# Redesigning a minibinder against a Pleurotus eryngii gag domain protein

The target was the retrotransposon gag domain-containing protein of Pleurotus eryngii, or possibly one domain of it.

Target sequence: MDWDTYKEQMRSIFLPVNSEYTTRMSILRMKQGSRPFIDYTLDVMGKNNLLARTDSFMNDDFIRNAIEAGMEADLAVECHRENTNSVVAFKAWMDEVKHLDEKR

Starting binder sequence: DELKRSLESQRASLEADLASVESVRVSPSSRREKELFKEALEDFIDAIDDVLESEDRDRETTQRAFERLARALKELVRVLMSD

Predicted structure:
Amino acid sequence: MDWDTYKEQMRSIFLPVNSEYTTRMSILRMKQGSRPFIDYTLDVMGKNNLLARTDSFMNDDFIRNAIEAGMEADLAVECHRENTNSVVAFKAWMDEVKHLDEKR
Amino acid sequence: DELKRSLESQRASLEADLASVESVRVSPSSRREKELFKEALEDFIDAIDDVLESEDRDRETTQRAFERLARALKELVRVLMSD
Repeated sequence: MDWDTYKEQMRSIFLPVNSEYTTRMSILRMKQGSRPFIDYTLDVMGKNNLLARTDSFMNDDFIRNAIEAGMEADLAVECHRENTNSVVAFKAWMDEVKHLDEKR
Repeated sequence: DELKRSLESQRASLEADLASVESVRVSPSSRREKELFKEALEDFIDAIDDVLESEDRDRETTQRAFERLARALKELVRVLMSD
């Protein structure tokens, strides 16, 4: 096999993977900013659904970690104080944090 | 779990690619391209290992590992597209 043929085979493998990893990184860089926590999390989960039929799809635990990394700092402090990180189920955790966000 | 298995599968495929590239014939003018590609494969494997090792650490470490992984893949694609 010559080099040009090998490169073309490698392109067909890695270009799709690169597109998926780029989308995943864009999700991981999302921030809550000034918006309500629920709007932020729906946006994150919505973008992750673009990856749903790929090996790059992020499970609930991973999405939870991404949401925690991008949440508003004052909310994160309140979550730590209220020990919401002990909530195991993703949906229950999300509802608890949403409640804390709405109270403040 | 699924992400870990996917990365481990990707890592195994990259090791196979690294082995197979040794049998690829190159002209003297393409020798540097082949070496850059091999280096990019090795860096991508190392970046996967960083992500796998970050699993038990804080969120900042995990984020940095994913950023390194994305950069390694972009560099690999850049080398493949440079003619």

All structures and binding effects described here were computational predictions, not experimental measurements.

## Trial 1: K74Y

K74Y was expected to weaken the complex, so the starting design remained the reference, the best design so far. K74, in the binder's third helix, grazed target N18 and T22, whereas tyrosine grazed only N18. Although binder R59 gained a contact with target A69, the rigid ring itself found nothing to pack against.

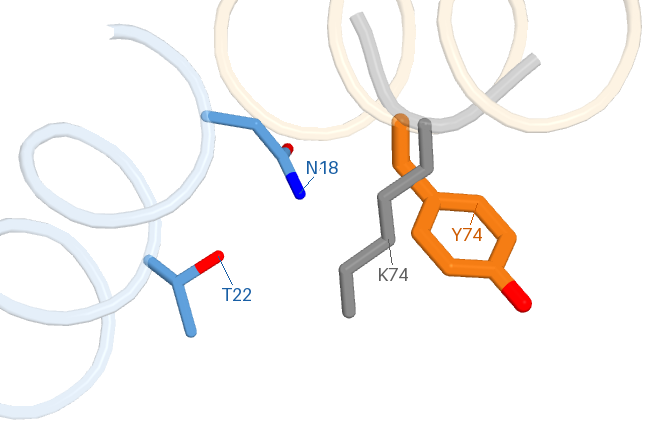
K74Y is shown beside target N18 and T22, with the old side chain in gray, the new one in orange and target residues in blue. Only one of the repeated predictions is pictured each time, with dashes for its possible hydrogen bonds; the text counts only contacts that most of the models share.

## Trial 2: V26Y

In the V26Y variant, predicted recognition of the target was poorer than in the reference. V26, in a binder loop, packed against target W3, but tyrosine held no lasting contact. Binder F66 also lost target F62, while V24 and M81 picked up target D2 and L15, respectively. The compact valine probably fitted beside the tryptophan better than a large ring could.

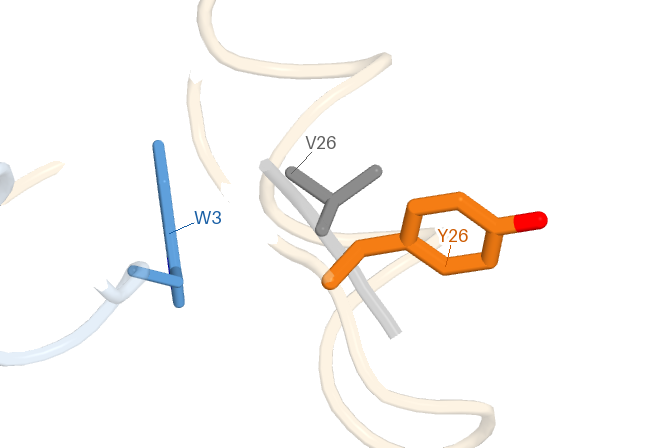
V26Y is shown with target W3.

## Trial 3: K34F

The predicted effect of K34F on affinity was strongly detrimental. K34, in the binder's second helix, lay against target W3, as a lysine can through its hydrocarbon stem. The variant could not be docked with confidence, so a poor fit of the stiffer phenylalanine was only a possible explanation.

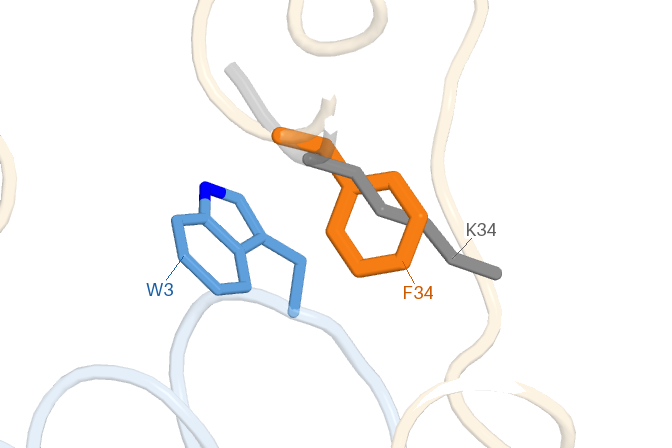
K34F is shown with target W3.

## Trial 4: M81E

Modelling suggested that M81E would render the binder less potent at binding the target. M81, late in the third helix, packed against target R11, while glutamate only brushed R11 and L15. Binder R59 also lost its packing and salt bridge with target E68. Placing an acid beside R11 produced no ion pair, suggesting that methionine's nonpolar packing was more useful here.

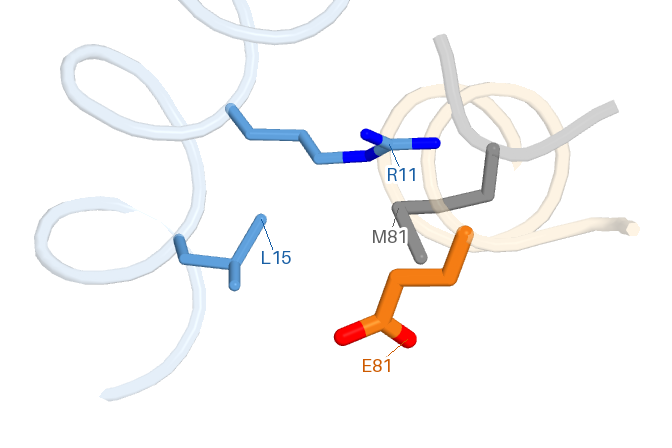
M81E is shown with target R11 and L15.

## Trial 5: L41I

L41I was expected to weaken the complex. L41, in the second helix, made only slight contact with target F14, and the isoleucine variant had no reliable bound structure. Isoleucine branches closer to the backbone, which may have disturbed packing among the binder's own helices.

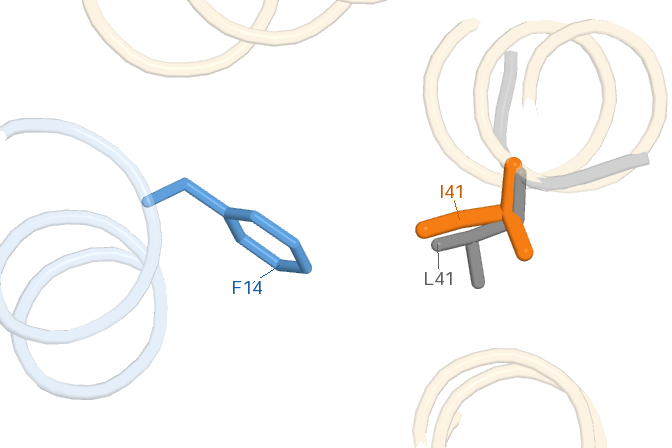
L41I is shown with target F14.

## Trial 6: E2R

In the E2R variant, predicted recognition of the target was improved, and this design became the reference. E2, early in the first helix, grazed target N59, whereas arginine grazed target F57. Binder R59 stopped packing on target E68. The added positive charge might have suited nearby acidic groups, but these contacts did not explain the gain.

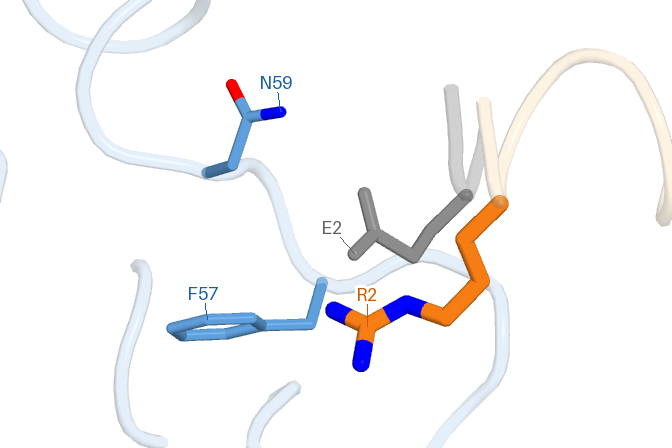
E2R is shown with target F57 and N59.

## Trial 7: L41Y

The predicted effect of L41Y on affinity was strongly detrimental. The leucine had lightly touched target F14, and once again its replacement left the binding mode uncertain. Since both an isomer and a larger aromatic residue fared worse, the position appeared to depend on leucine's particular shape.

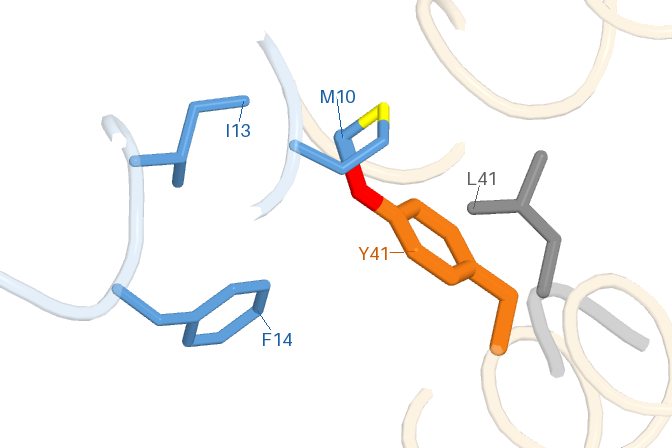
L41Y is shown with target M10, I13 and F14.

## Trial 8: F66L

Modelling suggested that F66L would make the binder more potent at binding the target, and the change joined E2R in the reference. F66, in the third helix, packed against target R24, L28 and F62. Leucine retained only F62, and binder L3 lost its contact with that same residue. A smaller nonpolar side chain may have let the helix settle more comfortably, although the contacts alone did not account for the improvement.

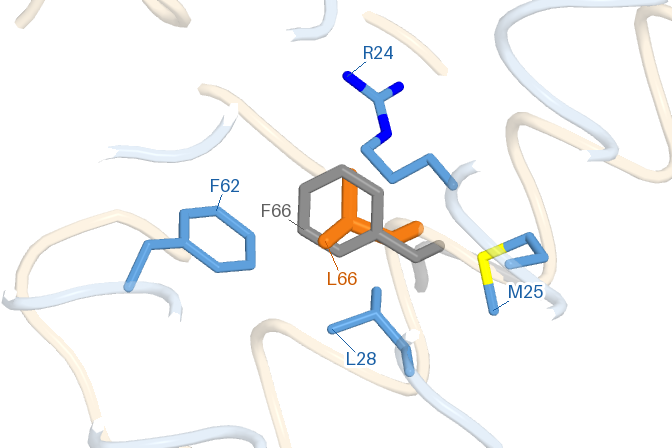
F66L is shown with target R24, M25, L28 and F62.

## Trial 9: E67K

E67K was expected to weaken the complex greatly. At this third-helix position, both glutamate and lysine packed against target M25, so charge was a likelier cause than packing. Target R29 lay nearby, and its positive charge would attract a glutamate but repel a lysine.

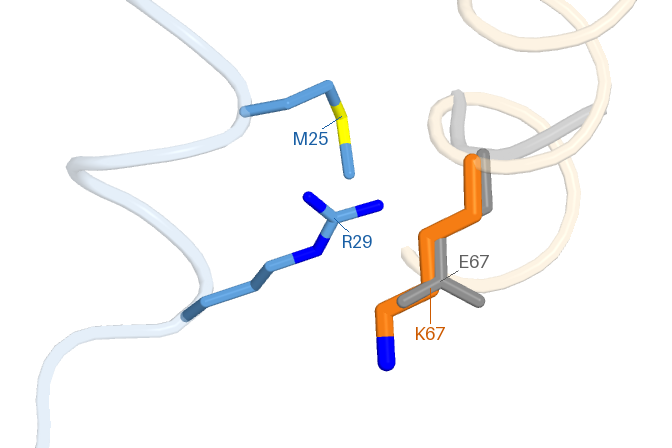
E67K is shown with target M25 and R29.

## Trial 10: L66E

In the L66E variant, predicted recognition was poorer than in the reference. Glutamate gave up leucine's contact with target F62, instead hydrogen bonding to target Y21 and packing on M25. Binder L3 gained contact with Y21, but binder Q10 lost its hydrogen bond to that tyrosine, F44 lost its packing there, and E67 left M25. The charged group seemed to disrupt a largely nonpolar patch.

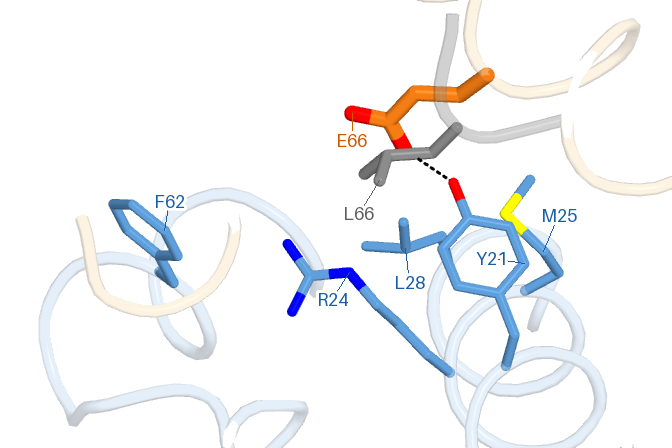
L66E is shown with target Y21, R24, M25, L28 and F62.

## Trial 11: R59F

The predicted effect of R59F on affinity was beneficial, and the change was carried into the reference. Binder R59, in the third helix, had packed against target N65 and A69. Phenylalanine kept both and added target F62 and A66, while binder T62 also came to rest on target F62. The ring probably covered this surface of small and aromatic side chains more effectively than the charged arginine.

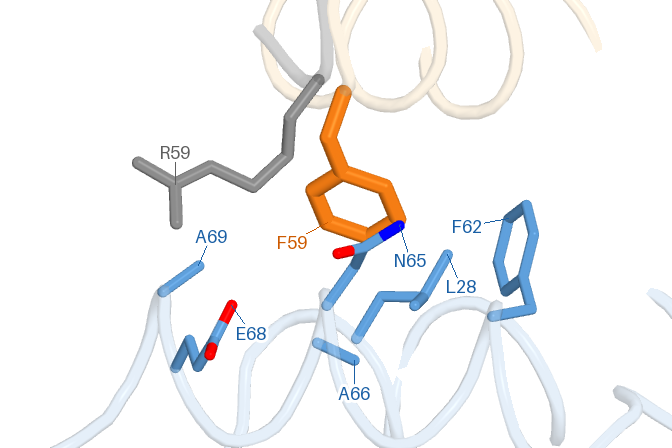
R59F is shown with target L28, F62, N65, A66, E68 and A69.

## Trial 12: A16T

A16T was predicted to leave the binder about as potent at binding as the reference, and was not retained. Neither alanine nor threonine at this first-helix position made lasting contact with the target, consistent with a site outside the interface.

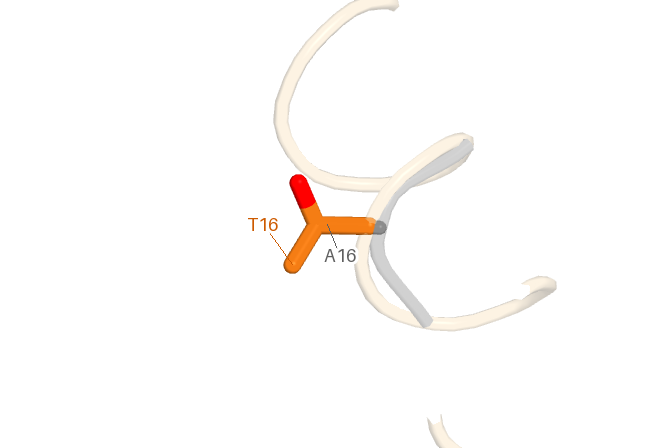
A16T is shown, with no target residue near enough to draw.

## Trial 13: S23N

S23N was expected to leave the stability of the complex essentially unchanged, and the reference stood. S23, at the end of the first helix, had no persistent target contact, and asparagine merely brushed target M1. The salt bridge between binder E67 and target R29 disappeared without an evident penalty, so the large cost of E67K may have owed more to repulsion than to a missing ion pair.

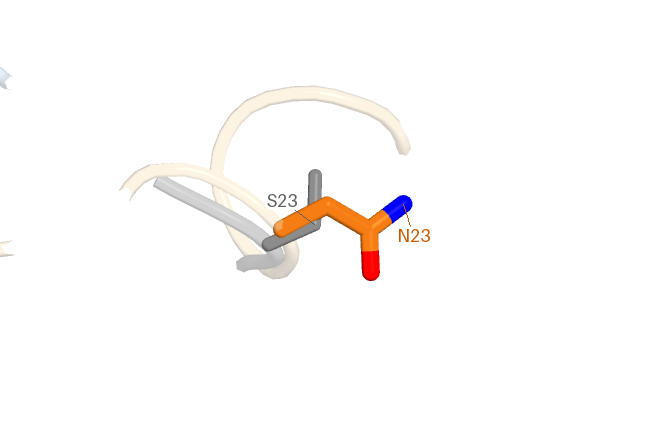
S23N is shown, with no target residue near enough to draw.

## Trial 14: L66Q

In the L66Q variant, predicted recognition was poorer than in the reference. Glutamine hydrogen bonded to target R24 and packed on L28, but gave up leucine's contact with target F62. Because the neutral amide lost ground as glutamate had, polarity rather than charge alone was the likely problem.

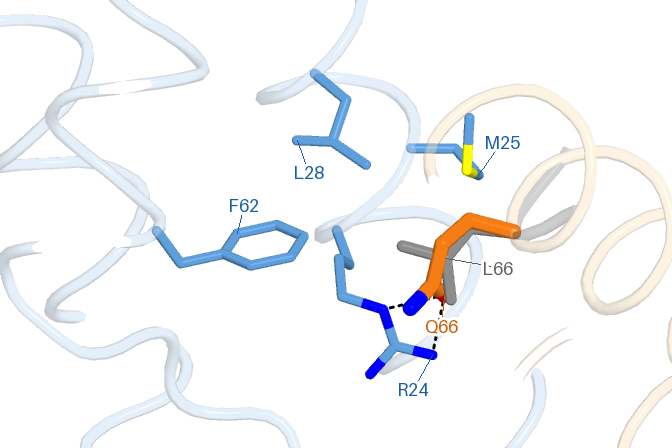
L66Q is shown with target R24, M25, L28 and F62.

## Trial 15: K74M

For K74M, no appreciable effect on affinity was expected, and the lysine was kept. Methionine grazed target N18 and T22 just as lysine had. Taken with K74Y, this suggested that the positive charge was dispensable but that a slender, flexible side chain suited the site better than a ring.

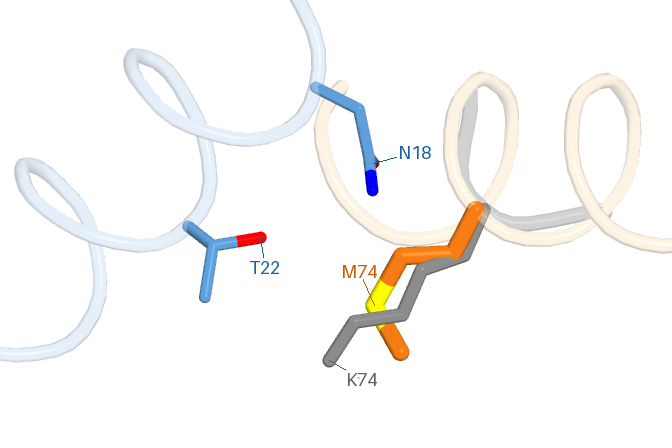
K74M is shown with target N18 and T22.

## Trial 16: K34R

In the computed comparison, K34R left the binder about equally potent at binding, and it was not adopted. Arginine preserved lysine's packing on target W3, while binder V24 and R25 gained contacts with target D2. Unlike phenylalanine, both basic residues offer a flexible stem and a charged tip, which may be why either was accommodated.

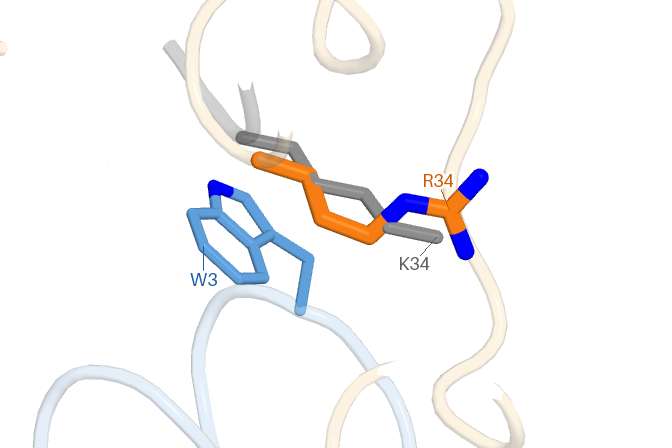
K34R is shown with target W3.

## Trial 17: F59Y

F59Y was expected to leave the complex about as stable as before, so phenylalanine stayed. Tyrosine packed on the same target residues, F62, N65, A66 and A69, although binder Q63 lost a hydrogen bond to the backbone of target L28. The shared ring appeared to do the work, with no net benefit from the hydroxyl.

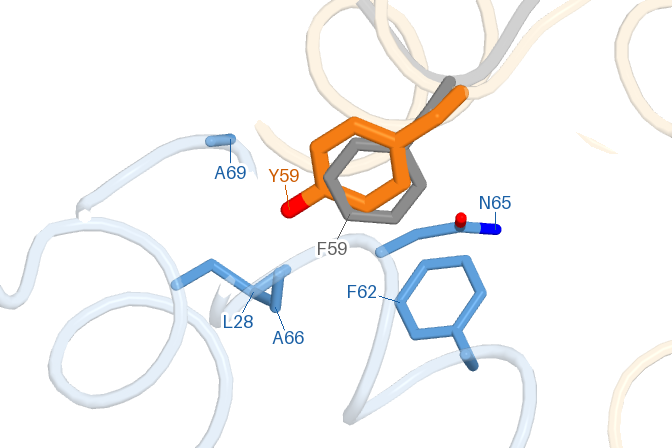
F59Y is shown with target L28, F62, N65, A66 and A69.

## Trial 18: D1E

In the D1E variant, predicted recognition was poorer, and the reference was retained. Neither acid at the binder's N-terminus held a steady contact with the target, so the interface offered no explanation. Aspartate is generally better at capping the start of a helix, which may have mattered.

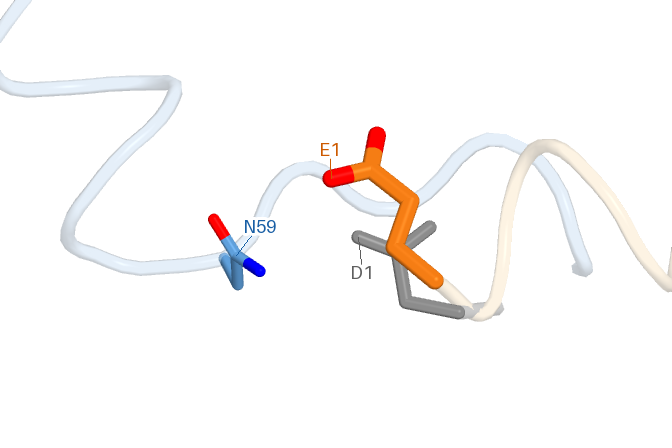
D1E is shown with target N59.

## The final design

The best design combined E2R, F66L and R59F. It was predicted to bind far better than the starting design, and its interface was modelled with confidence.

Final binder sequence: DRLKRSLESQRASLEADLASVESVRVSPSSRREKELFKEALEDFIDAIDDVLESEDRDFETTQRALERLARALKELVRVLMSD

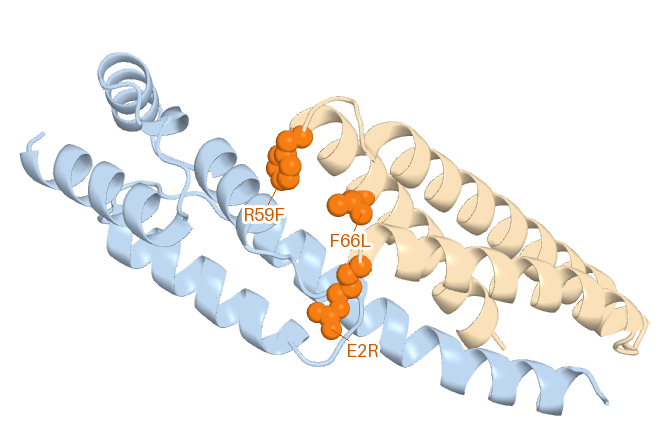
The final complex is shown with the target in pale blue, the binder in pale orange and the side chains that differ from the start as orange spheres.

## What the predictions favored

The modelled interface rested mainly on nonpolar packing. Binder V24, V26, S30, E33, K34 and F37 surrounded target W3, where the predictions favored valine at 26 and a flexible basic residue at 34 over aromatic replacements. Binder L14, F44, L73, L76, V77 and L80 covered target F14, and F44, L69 and L73 also met target Y21. Polar links included hydrogen bonds from binder D17 and S20 to target Y6 and from binder Q10 to target Y21, and a salt bridge from binder E33 to target K7, though none of these binder residues was varied.

Around target F62, the predictions favored an aromatic ring at binder position 59 and leucine at 66, where phenylalanine did less well and polar residues lost ground despite forming hydrogen bonds. They also favored glutamate at binder position 67 beside target R29, methionine at 81 against target R11, leucine at 41 and a flexible chain at 74. Arginine at 2 and aspartate at 1 were preferred for reasons the contacts did not reveal. The changes most to be avoided, by their predicted cost to binding, were phenylalanine at 34, tyrosine at 41 and lysine at 67.